# Shaping a minibinder against ribosomal protein eL14

The target, a eukaryotic large ribosomal subunit protein eL14 domain-containing protein: MVFTRYVEVGRVALVNFGPDSGKIATIVDVVDQNKCLIDGPTTGVARQIIPYKRLALTDIKVEVGRGAKAAALKKAWTTAGAQEKWDGSSWAKKLSSKKTRKGLSDFQRFKVMVARKQKSQAVKKEMKKLKA

The starting binder, 66 residues in three helices: SDEEFKAILRRMIANDPEFVRYIRRAVRNLRRRLREAGPGEVEEIRMLRRQIAMLEEVLREFEASQ

This is the structural model for those sequences.
Amino acid sequence: MVFTRYVEVGRVALVNFGPDSGKIATIVDVVDQNKCLIDGPTTGVARQIIPYKRLALTDIKVEVGRGAKAAALKKAWTTAGAQEKWDGSSWAKKLSSKKTRKGLSDFQRFKVMVARKQKSQAVKKEMKKLKA
Amino acid sequence: SDEEFKAILRRMIANDPEFVRYIRRAVRNLRRRLREAGPGEVEEIRMLRRQIAMLEEVLREFEASQ
């Protein structure tokens, strides 16, 4: 299999570490051998320099010039259908499903704790009656 | 249902007012998760907001009674 994912201007990448983890953005410039400039005005990723180690490259590419500003980037993003391609990918669906499952687990754990506390209060109340 | 769960929480507070601290912690955890949610997570955001609203209703009732 030939890999066609390179670090290049116009490449869409997933941020996999830091406050923007789980979001996609476009590489708009290559800074050096270890870092690039990304911007995701449509995805909520502020224009920033980020190490390649914090990115996972996608197959999605948009047509944009080096250093493109937000307006040009939004247009290229829409023209390429990048959001639709990402949302339809198995990778994006897996990430969404994993995040949903984690959130439900937290609330389900709260509900279980409430049920345990309810039972404990009932037992404590009955023990108090017996001591009286 | 949401109404049944709220009724349970109200009874728990009535039996032990200190129980309210667990509800506050759950709201903090849900709000943190809501801040972490991306713009494409529409269904999860809706669910989180519903859960937060339910718990905060119970908290407002308790605080009004103090």

The site is mostly helical. The target's Phe107, Phe110, Met113 and Val114 form a nonpolar patch, flanked by Lys99 and Thr100 at one end and Lys117, Gln118 and Gln121 at the other. All structures and outcomes here are computed predictions, untested by experiment.

Each mutant is made from the best design so far, called the reference, and compared with it. Substitutions are always in the binder.

## The aromatic patch and its surroundings

The binder's Phe5 rests on the target's Phe110, Lys111 and Val114, and its Leu9 on Val114. Its Arg33 lies against target Lys99, and its Glu44 hydrogen-bonds to target Thr100. What does Phe5Leu/Leu9Tyr/Arg33Ile/Glu44Tyr do?

It scores below the starting design, which remains the reference. The mutant cannot be placed reliably on the target, so contacts cannot show which substitution is responsible.

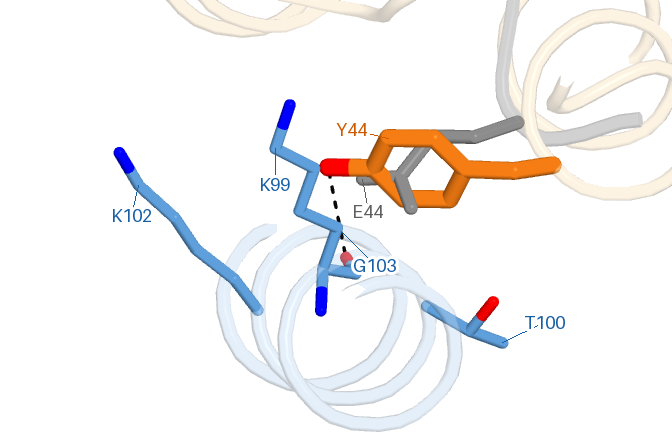
Glu44Tyr near Lys99, Thr100, Lys102 and Gly103, with the old side chain gray, the new one orange and target residues blue. The close-ups each come from a single predicted structure, whose polar contacts are dashed; the text goes by what most predictions agree on, which may be fewer bonds.

The binder's Ala26 touches the target's Phe110. How does Ala26Tyr fare?

It is expected to help, and becomes the reference. The tyrosine lies against target Phe107 and Phe110 and hydrogen-bonds to the Phe107 backbone, while binder Met47 gains contact with target Thr100 and Gly103. The ring probably fills space that alanine left open.

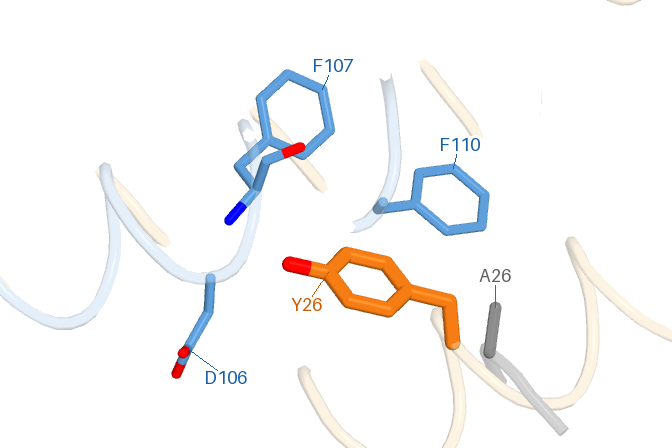
Ala26Tyr beside the target's Asp106, Phe107 and Phe110.

Binder Leu55 also touches target Phe110. What comes of Leu55Phe?

The mutant scores about level with the reference and is not kept. The ring reaches target Phe107 as well as Phe110, but the added contact apparently offers little.

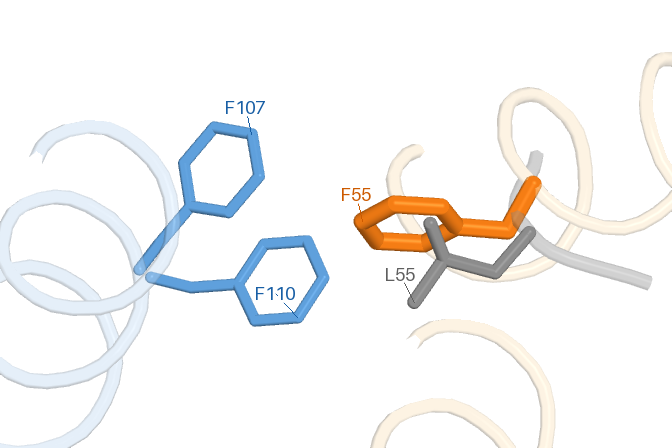
Leu55Phe with the target's Phe107 and Phe110.

Binder Ile8 grazes target Val114 and Gln118, and binder Met12 lies along target Lys117, Gln118 and Gln121. The binder's Tyr26 sits on the aromatic pair, and its loop residue Pro39 skims target Gln83. What happens with Ile8Leu/Met12Trp/Tyr26Val/Pro39Asn?

This set is expected to hurt badly and is dropped. No dependable binding arrangement emerges. Losing the tyrosine is a plausible cause, though the other substitutions may contribute.

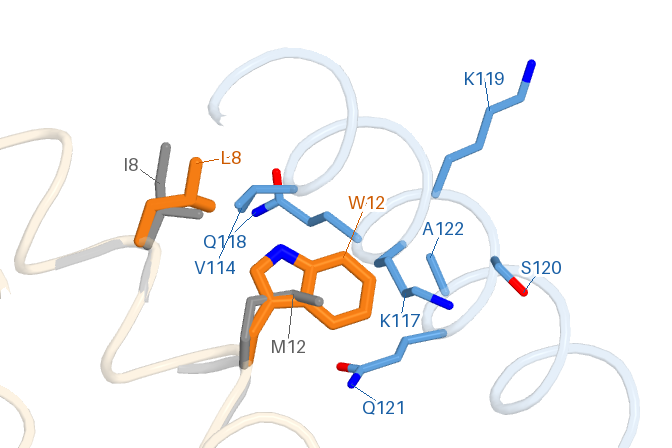
Met12Trp and Ile8Leu, overlaid on the reference pose, near the target's Val114, Lys117, Gln118 and Gln121.

## Helix 2 and its neighbours

Binder Tyr22 contacts target Met113 and Lys117, hydrogen-bonding to the lysine. What is the effect of Tyr22Met?

There is little change, and the reference stays. Methionine gives up the hydrogen bond but touches target Phe110, Met113 and Lys117, suggesting that nonpolar contact is enough here.

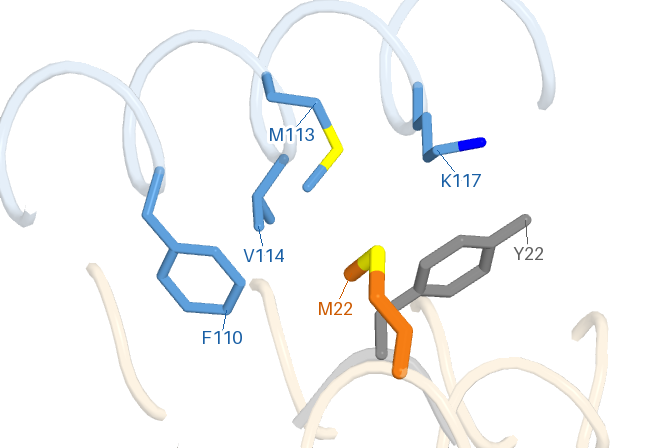
Tyr22Met among the target's Phe110, Met113, Val114 and Lys117.

Binder Leu9 and Phe19 meet target Val114, with Phe19 also reaching Lys117. The binder's Tyr26 covers the aromatic pair, and its loop residue Glu41 forms a salt bridge with target Lys99. How does Leu9Tyr/Phe19Tyr/Tyr26Phe/Glu41Val compare?

It scores far below the reference and is discarded, its position on the target uncertain. Crowding near target Val114, or loss of the binder's Tyr26 hydroxyl or Glu41 charge, could each matter.

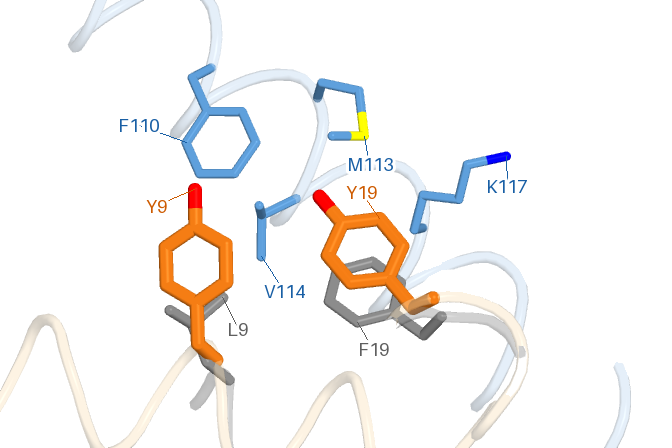
Phe19Tyr and Leu9Tyr, overlaid on the reference pose, with the target's Phe110, Met113, Val114 and Lys117.

The binder's Ile8 brushes target Val114 and Gln118, its Tyr22 bonds to target Lys117, and its Glu41 pairs with target Lys99. On helix 3, its Met47 covers target Thr100, Gly103 and Leu104. What follows from Ile8Phe/Tyr22Ser/Glu41Gly/Met47Tyr?

The combination is expected to hurt greatly and is set aside. Without a trustworthy model of the complex, the cause stays open: serine and glycine may remove useful contacts, or the new rings may not fit.

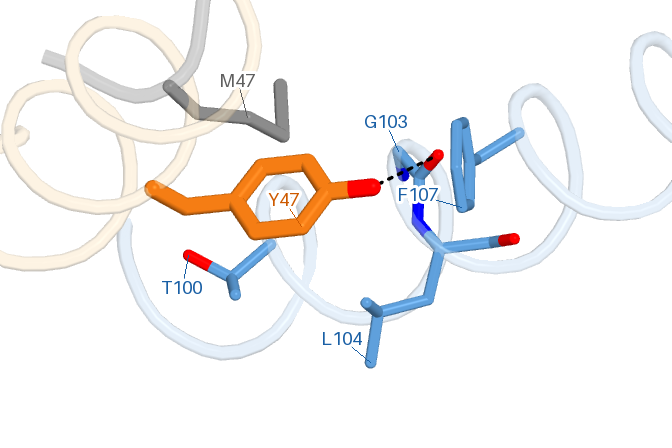
Met47Tyr by the target's Thr100, Gly103, Leu104 and Phe107.

## Helix 3 and the loop before it

Binder Glu44 lies against target Lys99 and forms a salt bridge with it. Where does Glu44Leu land?

It scores far above the reference and replaces it, with Tyr26 carried along. Leucine rests on target Lys99, and a backbone hydrogen bond links it to target Thr100. Binder Tyr26 gains a hydrogen bond to the target's Asp106 backbone, and binder Glu41 gains one to target Ser96. A lysine has a long nonpolar stem, which leucine probably covers while Glu41 satisfies the charged tip.

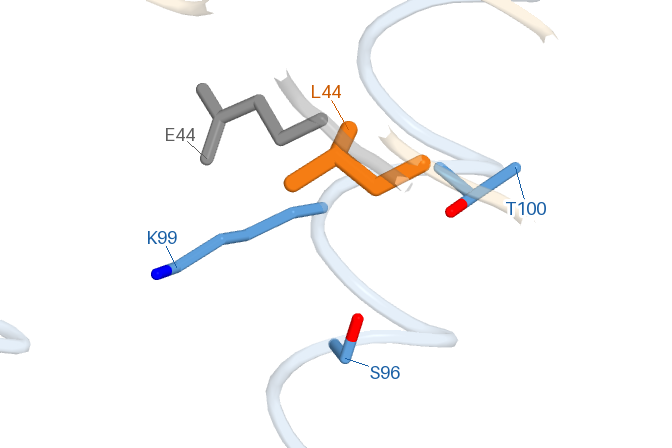
Glu44Leu with the target's Ser96, Lys99 and Thr100.

Binder Tyr26 now bonds to the target backbone at Asp106 and Phe107. The binder's Gly40 just reaches target Asp87, its Met47 covers target Thr100, Gly103 and Leu104, and its Gln51 meets target Phe107. What does Tyr26Trp/Gly40Arg/Met47Tyr/Gln51Asn do?

Scoring far below the reference, it goes no further. Its placement is unreliable. Larger rings at binder positions 26 and 47 might crowd the interface, but neither is tested alone.

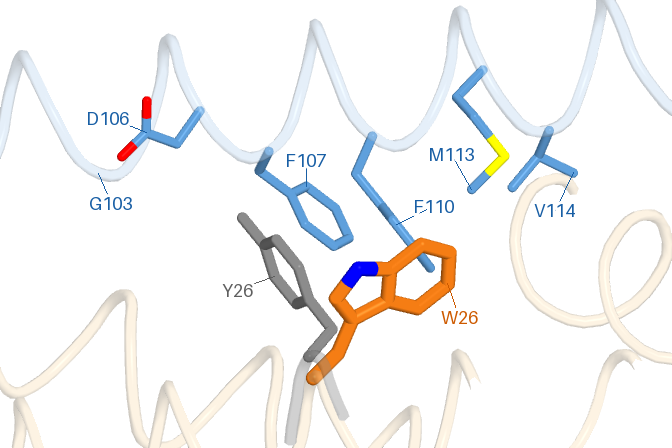
Tyr26Trp, overlaid on the reference pose, near the target's Gly103, Asp106, Phe107 and Phe110.

## Across the interface and its rim

Binder Asn29, on helix 2, makes no lasting contact with the target. How does Asn29Arg fare?

It comes out about even and is not adopted. Arginine finds no stable partner either. Binder Tyr26 loses its bond to the target's Asp106 backbone, so that bond seems dispensable.

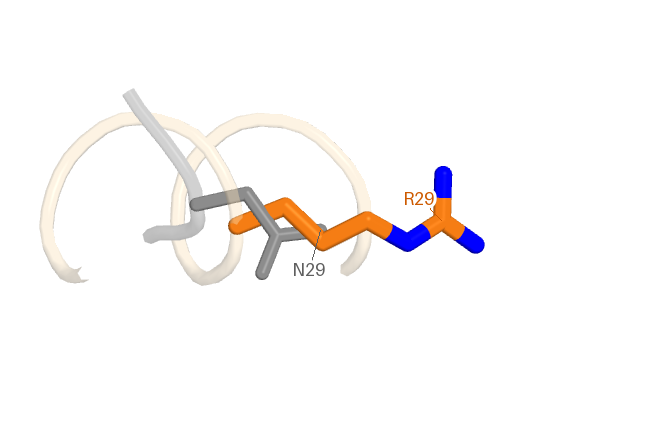
Asn29Arg, with no target residue near enough to draw.

Binder Met12, on helix 1, lies along target Lys117, Gln118 and Gln121. What about Met12Val?

The result is much the same, so methionine stays. Valine touches target Lys117 and Gln118, with a backbone hydrogen bond to Gln121. Binder Asp16 gains a salt bridge to target Lys117, while binder Asn15 and Tyr22 lose hydrogen bonds. These shifts may cancel.

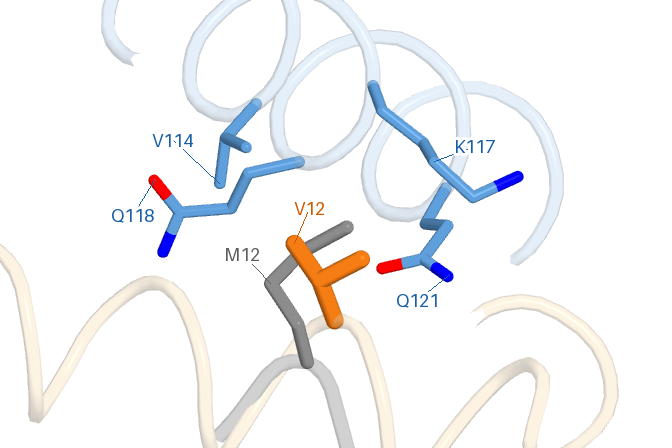
Met12Val beside the target's Val114, Lys117, Gln118 and Gln121.

Binder Ile8 lightly touches target Val114 and Gln118, as binder Gly40 does target Asp87. The binder's Tyr26 engages the aromatic pair and nearby backbone, and its Arg33 forms a salt bridge with target Asp106. How does Ile8Gln/Tyr26His/Arg33His/Gly40Lys compare?

It is expected to hurt severely, and the reference stands. The glutamine hydrogen-bonds to target Gln118 and the lysine pairs with target Asp87. However, binder His26 keeps the ring contacts without the backbone bonds, His33 loses the salt bridge, and Glu41 lets go of target Ser96. Together the losses seem to outweigh the gains.

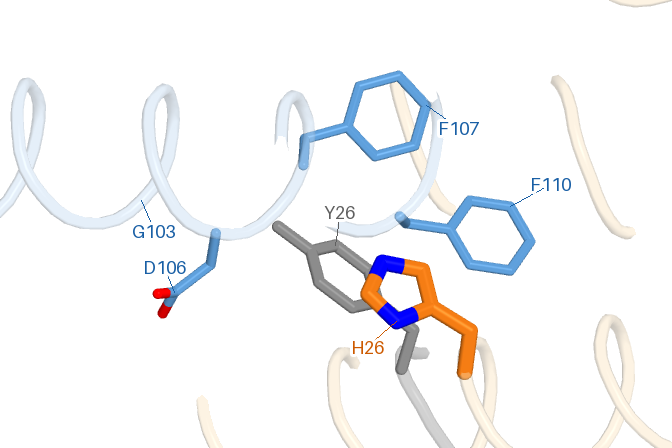
Tyr26His with the target's Gly103, Asp106, Phe107 and Phe110.

Binder Phe62, late in helix 3, has no consistent target partner. What comes of Phe62Trp?

It makes no appreciable difference and is not kept. Tryptophan also stays off the target, which probably explains the result, although binder Tyr22 loses contact with target Lys117.

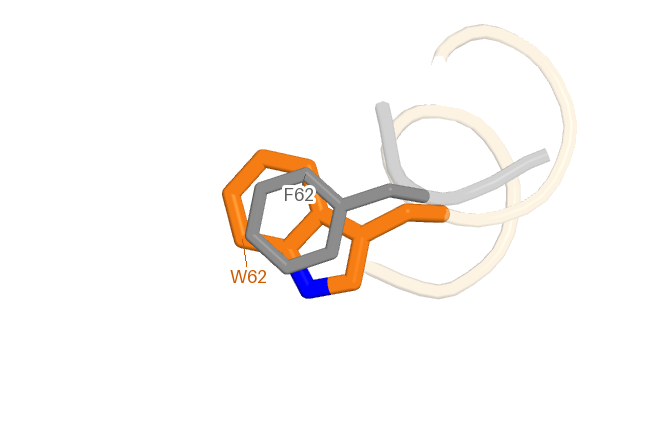
Phe62Trp, with no target residue within drawing distance.

In the present reference, binder Leu55 only grazes target Phe107 and Phe110. What is the effect of Leu55Tyr?

The mutant scores below the reference, so leucine remains. Tyrosine presses on both target rings, but binder Met47 loses touch with target Thr100. Since phenylalanine is neutral here in an earlier reference, the hydroxyl may be the problem in this nonpolar setting.

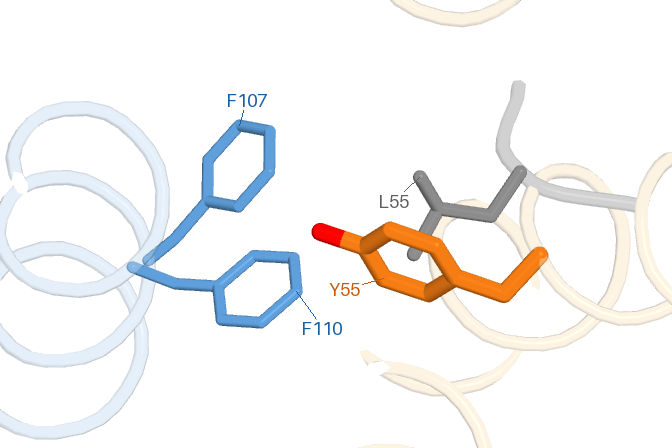
Leu55Tyr against the target's Phe107 and Phe110.

Binder Lys6, on helix 1, has no regular contact with the target. What does Lys6Met change?

Very little: it scores alongside the reference and is left behind. Methionine does not engage the target either, so this position probably matters little to the interface.

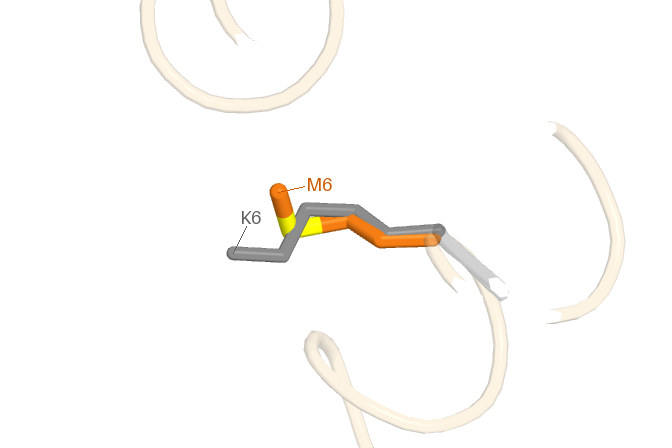
Lys6Met, with no target residue close enough to show.

Binder Met12 contacts target Lys117, Gln118 and Gln121. On the binder's helix 2, Glu18 has no lasting partner and Glu36 skims target Lys23, while its loop residue Glu41 bonds to target Ser96 and Lys99. How does Met12Val/Glu18Ala/Glu36Asp/Glu41Asp fare?

It is expected to help, and becomes the reference. Binder Asp36 forms a salt bridge with target Lys23, and binder Asp41 keeps the bonds to Ser96 and Lys99. The valine repeats its earlier contacts, and the alanine stays off the target. Binder Asp16 pairs with target Lys117, and binder Asn15 hydrogen-bonds to target Lys125. Met12Val alone is neutral, so the gain probably involves the other substitutions, though none can be singled out.

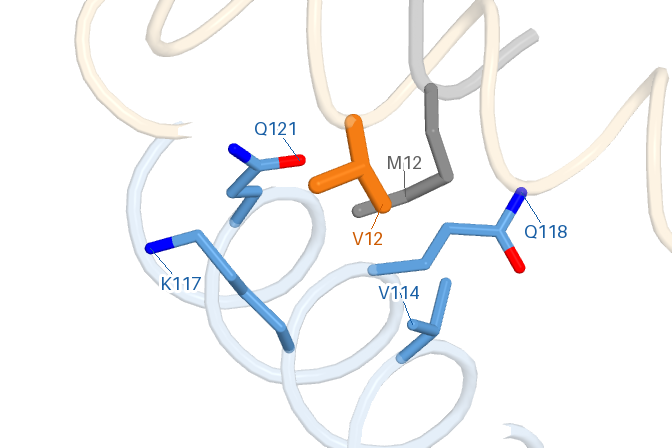
Met12Val among the target's Val114, Lys117, Gln118 and Gln121.

## The whole interface

The best design carries Met12Val/Glu18Ala/Ala26Tyr/Glu36Asp/Glu41Asp/Glu44Leu. It scores far above the start, and its interface is predicted with confidence.

Its sequence: SDEEFKAILRRVIANDPAFVRYIRRYVRNLRRRLRDAGPGDVELIRMLRRQIAMLEEVLREFEASQ

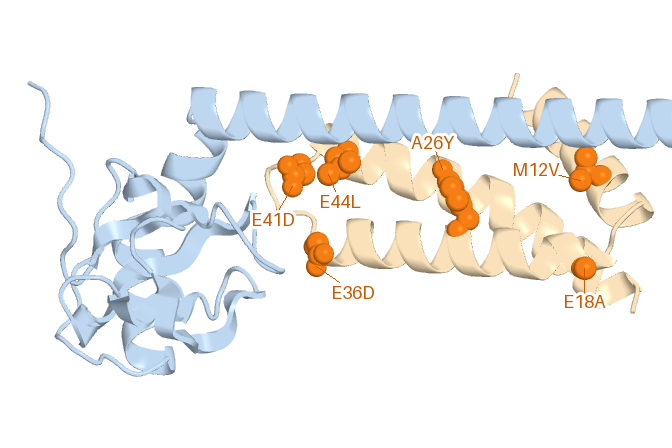
The final complex, with the target pale blue, the binder pale orange and side chains that differ from the start as orange spheres.

The predictions most clearly favor tyrosine at binder position 26, against target Phe107 and Phe110, and leucine at position 44, against target Lys99. Each is expected to help as a single substitution. Around them, the binder's Phe5, Leu9, Phe19, Tyr22, Met47, Met54 and Leu55 supply a largely nonpolar face. Methionine serves about equally at position 22, as does phenylalanine at 55.

At the rim, the favored design matches charges: binder Asp16, Asp36 and Asp41 meet target Lys117, Lys23 and Lys99 respectively, and binder Arg33 meets target Asp106. Their individual worth is not established.

The predictions disfavor tyrosine at binder position 55 and show no gain from the substitutions at 6, 29 and 62, which lie off the interface. Every mutant that replaces the binder's Tyr26, removes the acid at 41, or puts tyrosine at 9 or 47 scores below its reference. Those changes always come with others, so they are best avoided as suspects rather than proven causes.